# Eighteen-residue-deep notes on a helical minibinder for NusG

The target is the bacterial transcription termination/antitermination protein NusG.

Target sequence: MEKNWYVVHTYSGYENKVKTNLEKRLESMDMSDKIFRVLVPVEEETEVKNGKSKQVTKKVFPGYVIVEMIMTDDSWYVVRNTPGVTGFVGSAGAGSKPTPLLPEEVEGILRQMGVEEPKADIDFELKESVKVKEGPFANFIGTVEDIHADKQKLKVHVNMFGRETPVELDFTQVEKL

Starting binder: MTEEEKGRLLIKYFLILVWYRHNGYSIESVEELREIFSEYVKNDPELRKEIERIADEIIRYYQ

Structure prediction before any mutation:
Amino acid sequence: MEKNWYVVHTYSGYENKVKTNLEKRLESMDMSDKIFRVLVPVEEETEVKNGKSKQVTKKVFPGYVIVEMIMTDDSWYVVRNTPGVTGFVGSAGAGSKPTPLLPEEVEGILRQMGVEEPKADIDFELKESVKVKEGPFANFIGTVEDIHADKQKLKVHVNMFGRETPVELDFTQVEKL
Amino acid sequence: MTEEEKGRLLIKYFLILVWYRHNGYSIESVEELREIFSEYVKNDPELRKEIERIADEIIRYYQ
């Protein structure tokens, strides 16, 4: 059985309460070998008001937390019955186990939470084919439409099931094919 | 589609939709995203229902 990250839905505004409640239940229900980290995904953002800058915390996934766990009937039950939890995201039907996040999807979330953000030392060219290597669009293929090197951002036409959709991505989220 | 593949699709839709809403993409882009995923699963009514449920939840949360 493998340790994976899962998305857990909560009542809006209860994200931190769910984190606290679940962490307490790890000890009381002897789940420390199955449930490891409970994170409320946030990012720090600089807000400028009247010429003053201020650091504010913004939730990336309002109404959701992510949980690193080994999925079993017991660990599922503990999480599902934690006060404030309404369920797991990614269940296809009644009785099916939740689908975990891919590592490359999780990396994007963890990076937004103030982990190191290395600058990309990669030159891209217009109309180049790229693969999205992290974030929500991980594993999709796209074509570079525009390059904003000063902001280290790309406009990519991402192919989703044969249909191209324009999105703006960071240099660090893509790799050359 | 296997049950694993269906769950994977639902997670992908969820992640992209939240990203769209978080980054201020237009309602037209959000609707196009829903249409892309709904058309992909058009032959699975239960999976289409789950796509719509996710859309309703996320749109309501960001209103």

Every structure and binding effect described here is the output of computation; none has been measured.

## Trial 1: Leu10, Ile16, His22 and Glu50

If p.Leu10Asn, p.Ile16Val, p.His22Trp and p.Glu50Asp go ahead together, the starting design, which is the best design so far, is predicted to remain the better binder. In helix 1, Ile16 packs on the target's Pro136, Phe137 and Phe140; the shorter valine loses Phe140. His22 gives up its hydrogen bond to the target's Glu43, and Trp22 packs instead on Pro41, Val60, Ile109 and Gln112. Leu10 and Glu50 make only slight contacts to begin with. Lost packing and polar contact may both contribute, but the edits cannot be separated. None is kept.

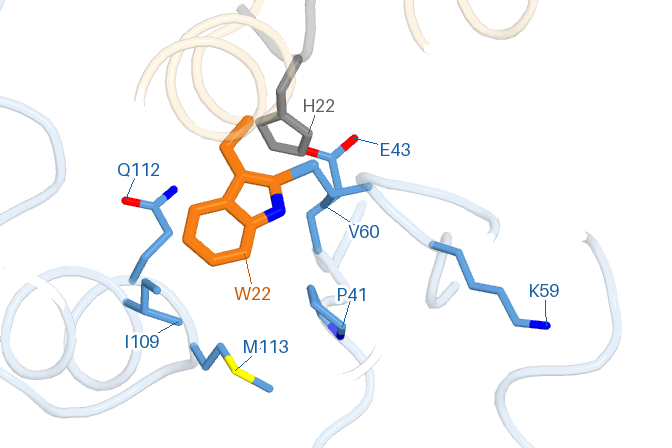
Close-up of p.His22Trp, with the old side chain in gray, the new one in orange and the target's Pro41, Glu43, Lys59, Val60, Ile109, Gln112 and Met113 in blue. In every panel, a dashed line is a polar contact in that particular model; the discussion ignores those that don't recur across predictions.

## Trial 2: Ile11, His22, Tyr40 and Tyr61

Seemingly, the variant carrying p.Ile11Trp, p.His22Asp, p.Tyr40Asn and p.Tyr61Met has a far lower predicted affinity than the best design so far. Before the edits, Ile11 packs on the target's Val89, Gly90 and Thr99, His22 bonds to Glu43, Tyr40 packs on Phe161, and Tyr61 sits against Ser12, Pro62 and Gly63. The model of the variant is too uncertain to show what replaces these contacts. One plausible factor is charge, since Asp22 would sit near the target's acidic Glu43. The starting design stands.

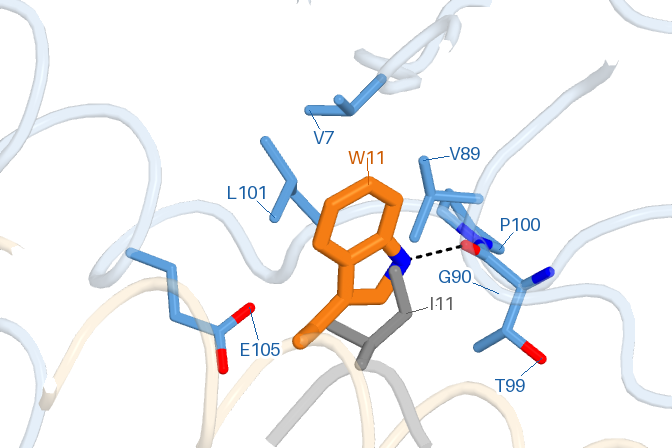
Close-up of p.Ile11Trp, with the target's Val7, Val89, Gly90, Thr99, Pro100, Leu101 and Glu105.

## Trial 3: Glu3, Trp19, Asn43 and Tyr61

For binding to the target, p.Glu3Asp, p.Trp19Phe, p.Asn43Asp and p.Tyr61Glu are, as a set, predicted to be beneficial. Asp3 now packs on the target's Ala92, which Glu3 only grazes. Phe19 keeps the packing of Trp19 on Pro136, Phe137 and Val167 with a smaller ring. Residue 43, in a loop, has no steady contact either way. In helix 3, Glu61 still packs on Ser12, Pro62 and Gly63 and gains a hydrogen bond to Ser12, although it lies near the like-charged Glu15. That new bond may help, but no single edit can take the credit. All four are carried forward.

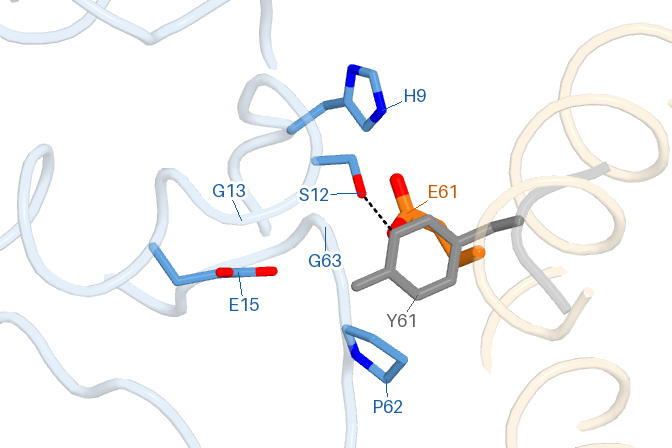
Close-up of p.Tyr61Glu, with the target's His9, Ser12, Gly13, Glu15, Pro62 and Gly63.

## Trial 4: Val18

When introduced into this binder, p.Val18Ser is predicted to improve binding to the target. Residue 18, in helix 1, packs on the target's Phe61 both before and after. The visible gains are at His22, one turn along: its backbone now hydrogen-bonds to Lys58, and its side chain to the backbone of Lys59. Tyr62 loses a bond to the backbone of Val60. The small, polar serine may suit this edge of the interface better than valine. Ser18 joins the best design so far.

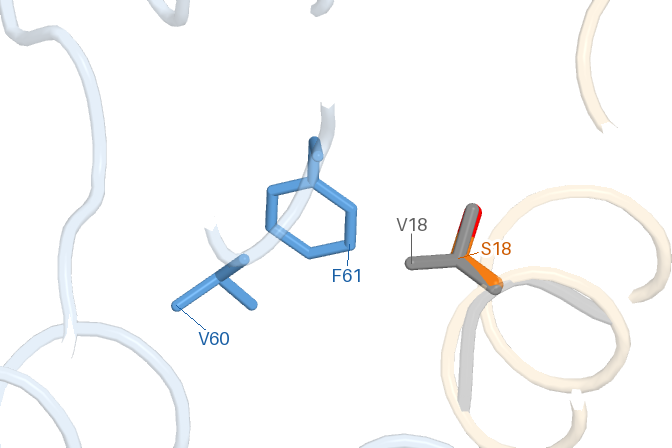
Close-up of p.Val18Ser, with the target's Val60 and Phe61.

## Trial 5: Tyr40

If p.Tyr40Trp goes ahead, the best design so far is expected to be the better binder of the target, by a wide margin. Tyr40, in helix 2, packs on the target's Phe161, and so does Trp40. Elsewhere, His22 loses its bond to the backbone of Lys59, and Glu61 no longer packs on Ser12. Tryptophan's greater bulk may be poorly accommodated, though the contacts at the site itself do not show it. Tyr40 is retained.

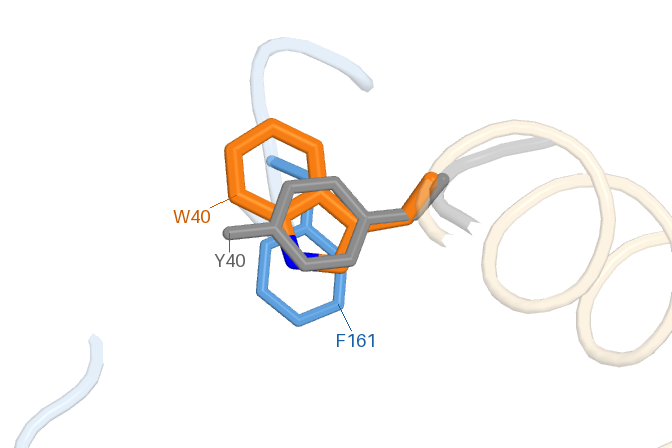
Close-up of p.Tyr40Trp, with the target's Phe161.

## Trial 6: His22

Seemingly, the p.His22Leu variant's predicted affinity for the target is far lower than that of the best design so far. His22 hydrogen-bonds to the target's Glu43 and to the backbone of Lys59, bonds through its own backbone to Lys58, and packs on Lys58 and Val60. Leu22 keeps only the packing on Val60. A leucine side chain cannot hydrogen-bond, which probably explains part of the loss. His22 stays.

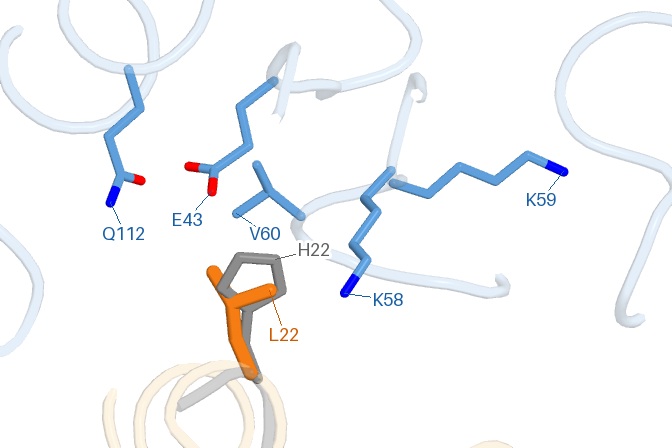
Close-up of p.His22Leu, with the target's Glu43, Lys58, Lys59, Val60 and Gln112.

## Trial 7: Phe14

For binding to the target, p.Phe14Tyr is predicted to be strongly detrimental. Phe14, in helix 1, packs on the target's Val7, Phe61, Tyr64 and Val89. Tyr14 loses Phe61, reaches His9 and gains a hydrogen bond to the backbone of Gly63. That extra bond evidently does not pay its way in the model, perhaps because the added hydroxyl is a poor match for largely nonpolar surroundings. Phe14 is kept.

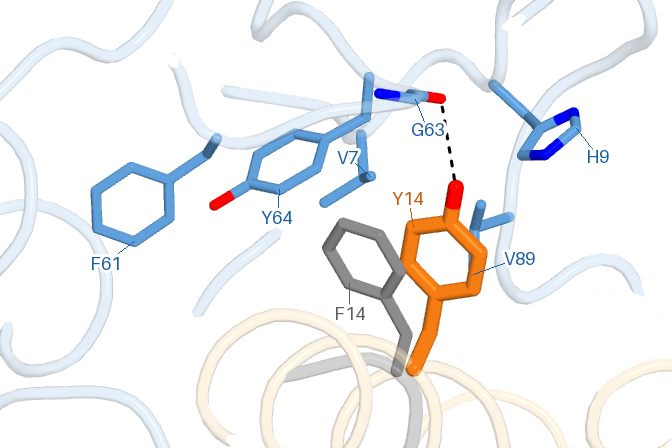
Close-up of p.Phe14Tyr, with the target's Val7, His9, Phe61, Gly63, Tyr64 and Val89.

## Trial 8: Glu35

When introduced into this binder, p.Glu35Ala is predicted to have almost no effect on binding to the target. Residue 35, in helix 2, brushes the target's Arg163 before and after. With so little contact at stake, losing the negative charge seems to cost little. The best design so far keeps Glu35.

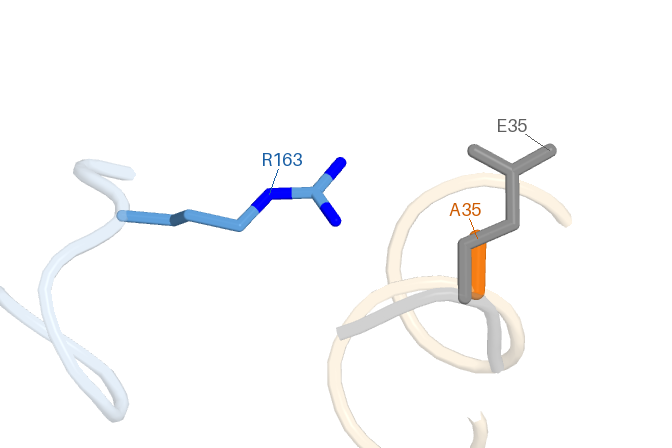
Close-up of p.Glu35Ala, with the target's Arg163.

## Trial 9: Glu4

If p.Glu4Arg goes ahead, the best design so far is predicted to be the better binder of the target. Both Glu4 and Arg4, near the start of helix 1, make only marginal contact with the target's Thr99, while Ile11 gains packing on that same residue. The edit reverses a charge, but the contacts offer no partner that would explain the drop. Glu4 remains.

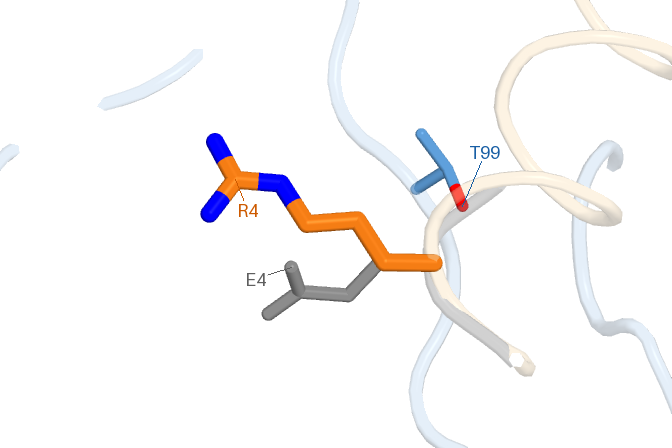
Close-up of p.Glu4Arg, with the target's Thr99.

## Trial 10: Gly7, Lys12, Ile16 and Glu39

Seemingly, the variant with p.Gly7Ser, p.Lys12Val, p.Ile16Met and p.Glu39Gln has a far lower modelled affinity than the best design so far. Lys12 starts with a salt bridge to the target's Glu105, hydrogen bonds to the backbone of Pro136 and Ala138, and packing on Phe140. Ile16 packs on Pro136, Phe137 and Phe140; Gly7 makes slight contacts and Glu39 no steady one. The variant's complex is not modelled reliably enough to compare. Valine cannot form a salt bridge, a likely contributor, but the four edits remain entangled. All are dropped.

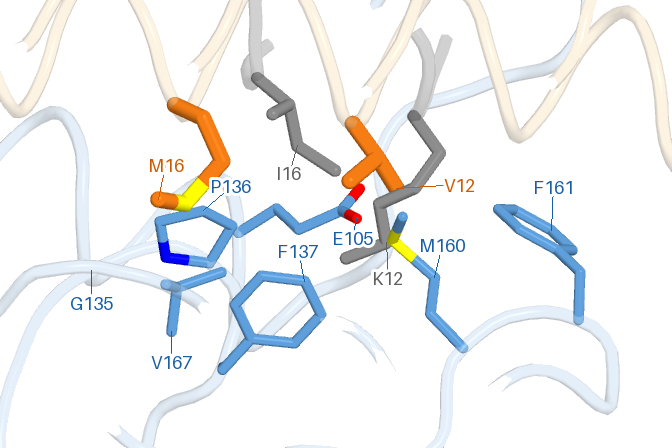
Close-up of p.Lys12Val and p.Ile16Met, with the target's Glu105, Gly135, Pro136, Phe137, Met160, Phe161 and Val167.

## Trial 11: Leu9, Ile16, Tyr20 and Glu50

For binding to the target, p.Leu9Ala, p.Ile16Ala, p.Tyr20Phe and p.Glu50Met together are predicted to be highly detrimental. Ala9 loses the packing of Leu9 on the target's Phe161, and Ala16 keeps only Phe137 of the three residues Ile16 touches. By contrast, Phe20 adds Thr165 and Val167 to its contact with Phe137, and Met50 gains Ala92. The small alanines probably leave nonpolar surface uncovered, though the set does not isolate either one. The previous residues stay.

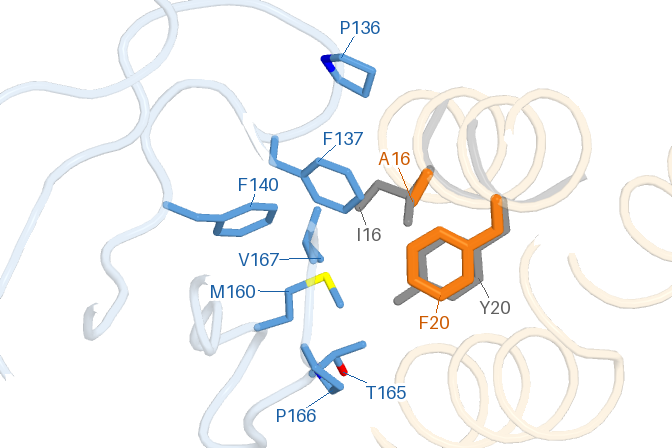
Close-up of p.Tyr20Phe and p.Ile16Ala, with the target's Pro136, Phe137, Phe140, Met160, Thr165, Pro166 and Val167.

## Trial 12: Lys6, Ile16, Glu32 and Ile36

When introduced into this binder together, p.Lys6Met, p.Ile16Tyr, p.Glu32Asp and p.Ile36Glu are predicted to impair binding to the target severely. Met6 loses Ala92, and Asp32 loses the salt bridge of Glu32 to the target's Arg163. Tyr16 trades Phe137 and Phe140 for Phe161. Glu36 holds on to Phe161 but not to Met160 or Arg163. The whole binder also shifts in the model. Placing a charge where Ile36 packs is a plausible problem, but blame cannot be divided. No edit is adopted.

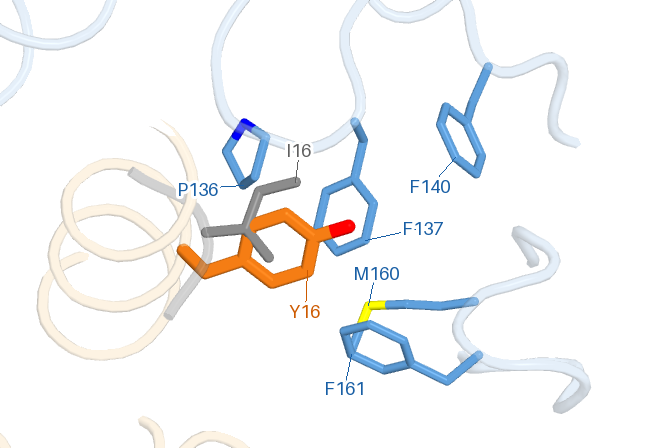
Close-up of p.Ile16Tyr, with the target's Pro136, Phe137, Phe140, Met160 and Phe161.

## Trial 13: Tyr25, Glu32, Phe37 and Glu39

If p.Tyr25Asp, p.Glu32Tyr, p.Phe37Tyr and p.Glu39Phe go ahead, the best design so far is expected to be the better binder of the target. Asp25, in the loop after helix 1, loses the hydrogen bond of Tyr25 to the backbone of the target's Glu168. Tyr32 packs on Arg163 in place of a salt bridge, Tyr37 still packs on Phe161, and residue 39 has no steady contact in either form. The lost polar links may matter, but the edits are not separable. The design is unchanged.

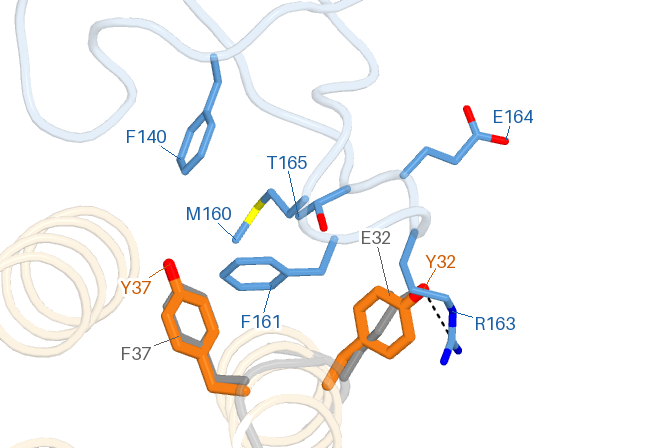
Close-up of p.Glu32Tyr and p.Phe37Tyr, with the target's Phe140, Met160, Phe161, Arg163, Glu164 and Thr165.

## Trial 14: Arg21

Seemingly, the p.Arg21Phe variant's predicted affinity for the target is higher than that of the best design so far. Neither Arg21 nor Phe21, in helix 1, has a steady contact with the target. Elsewhere, Ile11 gains packing on the target's Thr99, while Glu32 loses its salt bridge to Arg163. These contacts do not explain the gain; an effect within the binder itself is possible but not shown. Phe21 is carried forward.

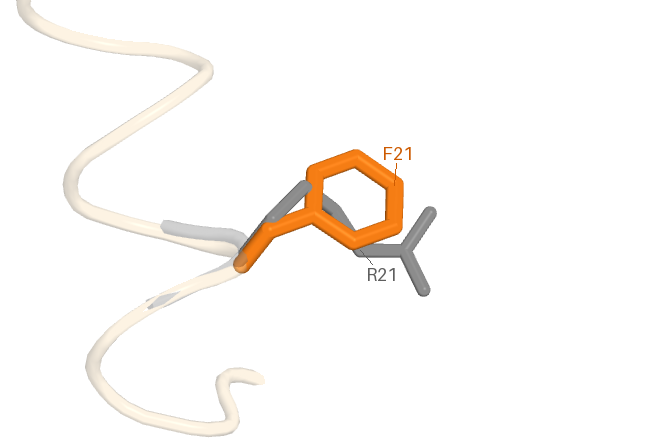
Close-up of p.Arg21Phe, where no target residue is close enough to be drawn.

## Trial 15: Phe14

For binding to the target, p.Phe14Asn is predicted to be strongly detrimental. Phe14 packs on the target's Val7, Phe61, Tyr64 and Val89; Asn14 keeps Val89 and hydrogen-bonds to Tyr64, but loses the rest. A small polar side chain probably cannot replace the nonpolar contact of the aromatic ring. Phe14 stays in place.

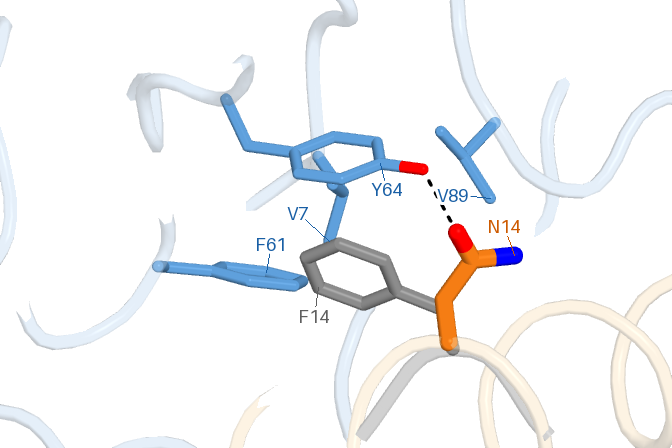
Close-up of p.Phe14Asn, with the target's Val7, Phe61, Tyr64 and Val89.

## Trial 16: Glu35

When introduced into this binder, p.Glu35Asn is predicted to have almost no effect on binding to the target. In the current model Glu35 forms a salt bridge with the target's Arg163, whereas Asn35 makes only slight contact. The bridge therefore seems to add little, in keeping with the result for alanine here. Glu35 is retained.

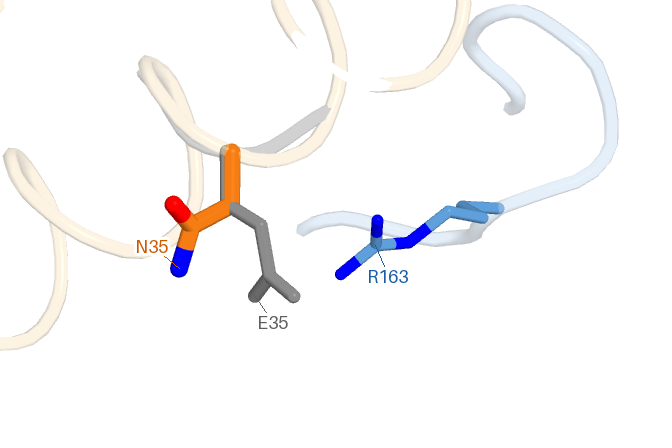
Close-up of p.Glu35Asn, with the target's Arg163.

## Trial 17: Tyr62

If p.Tyr62Phe goes ahead, the best design so far is predicted to be the better binder of the target. Residue 62, in helix 3, packs on the target's Pro62 with or without its hydroxyl. Losing that polar group is the only chemical change, yet the contacts do not show why it matters. Tyr62 remains.

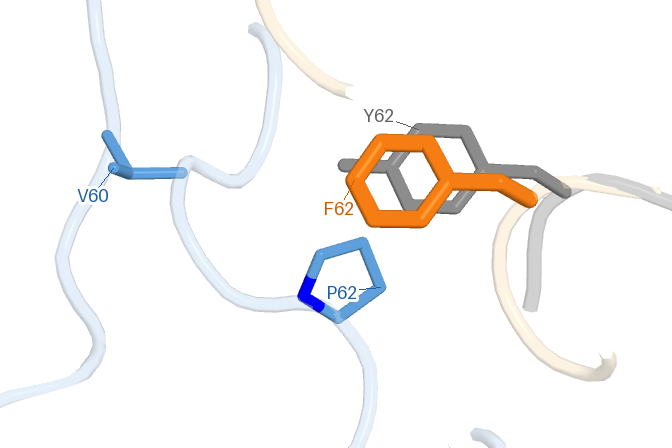
Close-up of p.Tyr62Phe, with the target's Val60 and Pro62.

## Trial 18: Glu61

Seemingly, the p.Glu61Lys variant's predicted affinity for the target is far lower than that of the best design so far. Lys61 keeps the packing on the target's Pro62 and Gly63 and gains His9, with hydrogen bonds to His9 and the backbone of Thr10. It loses the bond to Ser12, and Ile16 loses Phe140. Nearby Glu15 should, by charge alone, favor lysine, so the lost contacts are a more likely, though unproven, reason. Glu61 stays.

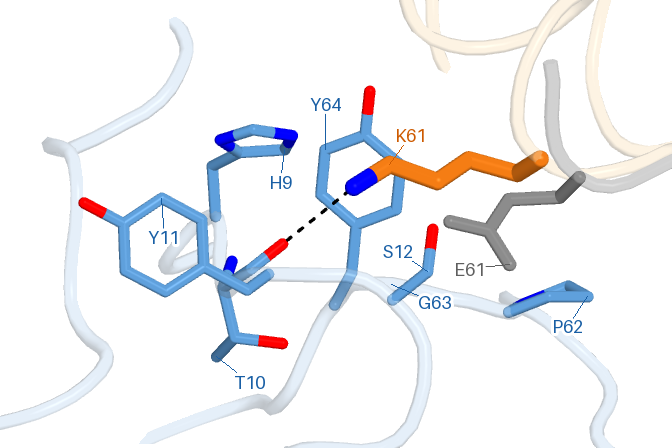
Close-up of p.Glu61Lys, with the target's His9, Thr10, Tyr11, Ser12, Pro62, Gly63 and Tyr64.

## The overall best design

The overall best is the design from trial 14. It carries p.Glu3Asp, p.Val18Ser, p.Trp19Phe, p.Arg21Phe, p.Asn43Asp and p.Tyr61Glu, and is predicted to bind far better than the starting design.

Final binder: MTDEEKGRLLIKYFLILSFYFHNGYSIESVEELREIFSEYVKDDPELRKEIERIADEIIREYQ

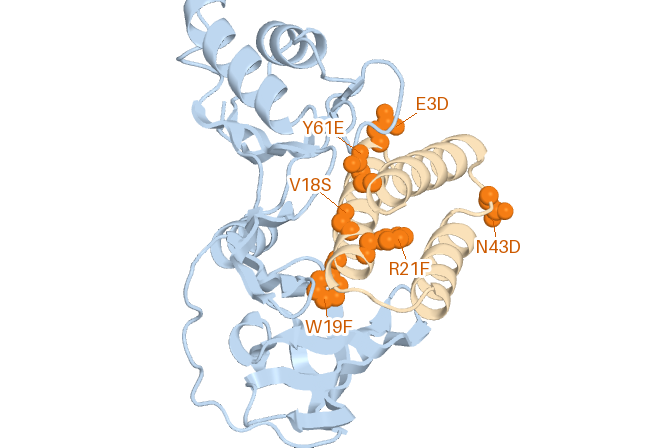
The whole final complex, with the target in pale blue, the binder in pale orange and the side chains that differ from the start as orange spheres.

## What this target wants from a binder

The predictions favor a helix 1 that presents a nonpolar face with a few well-placed polar groups. Position 14 gives the clearest lesson: it needs phenylalanine against the target's Val7, Phe61, Tyr64 and Val89, and both tyrosine and asparagine cost a great deal. Position 22 favors histidine, which can bond to Glu43 and the Lys59 backbone; leucine fails alone, and tryptophan and aspartate appear only in sets that lose. Position 18 favors small, polar serine over valine.

Ile16 packs on Pro136, Phe137 and Phe140. Valine, methionine, alanine and tyrosine there all belong to losing sets, so keeping isoleucine is prudent but not proven. The same caution covers Leu9 and Ile36 as nonpolar contacts, and Lys12 as the partner of Glu105.

In helix 2, position 40 favors tyrosine over the bulkier tryptophan, while position 35 tolerates alanine or asparagine. In helix 3, position 61 favors glutamate over lysine, and position 62 favors tyrosine over phenylalanine. Arginine at position 4 is best avoided, and phenylalanine at position 21 is favored, both for reasons the contacts leave open.

Above all, the predictions warn against judging an edit by its count of new bonds: Tyr14 and Lys61 both gain hydrogen bonds to the target, and both are predicted to bind far worse.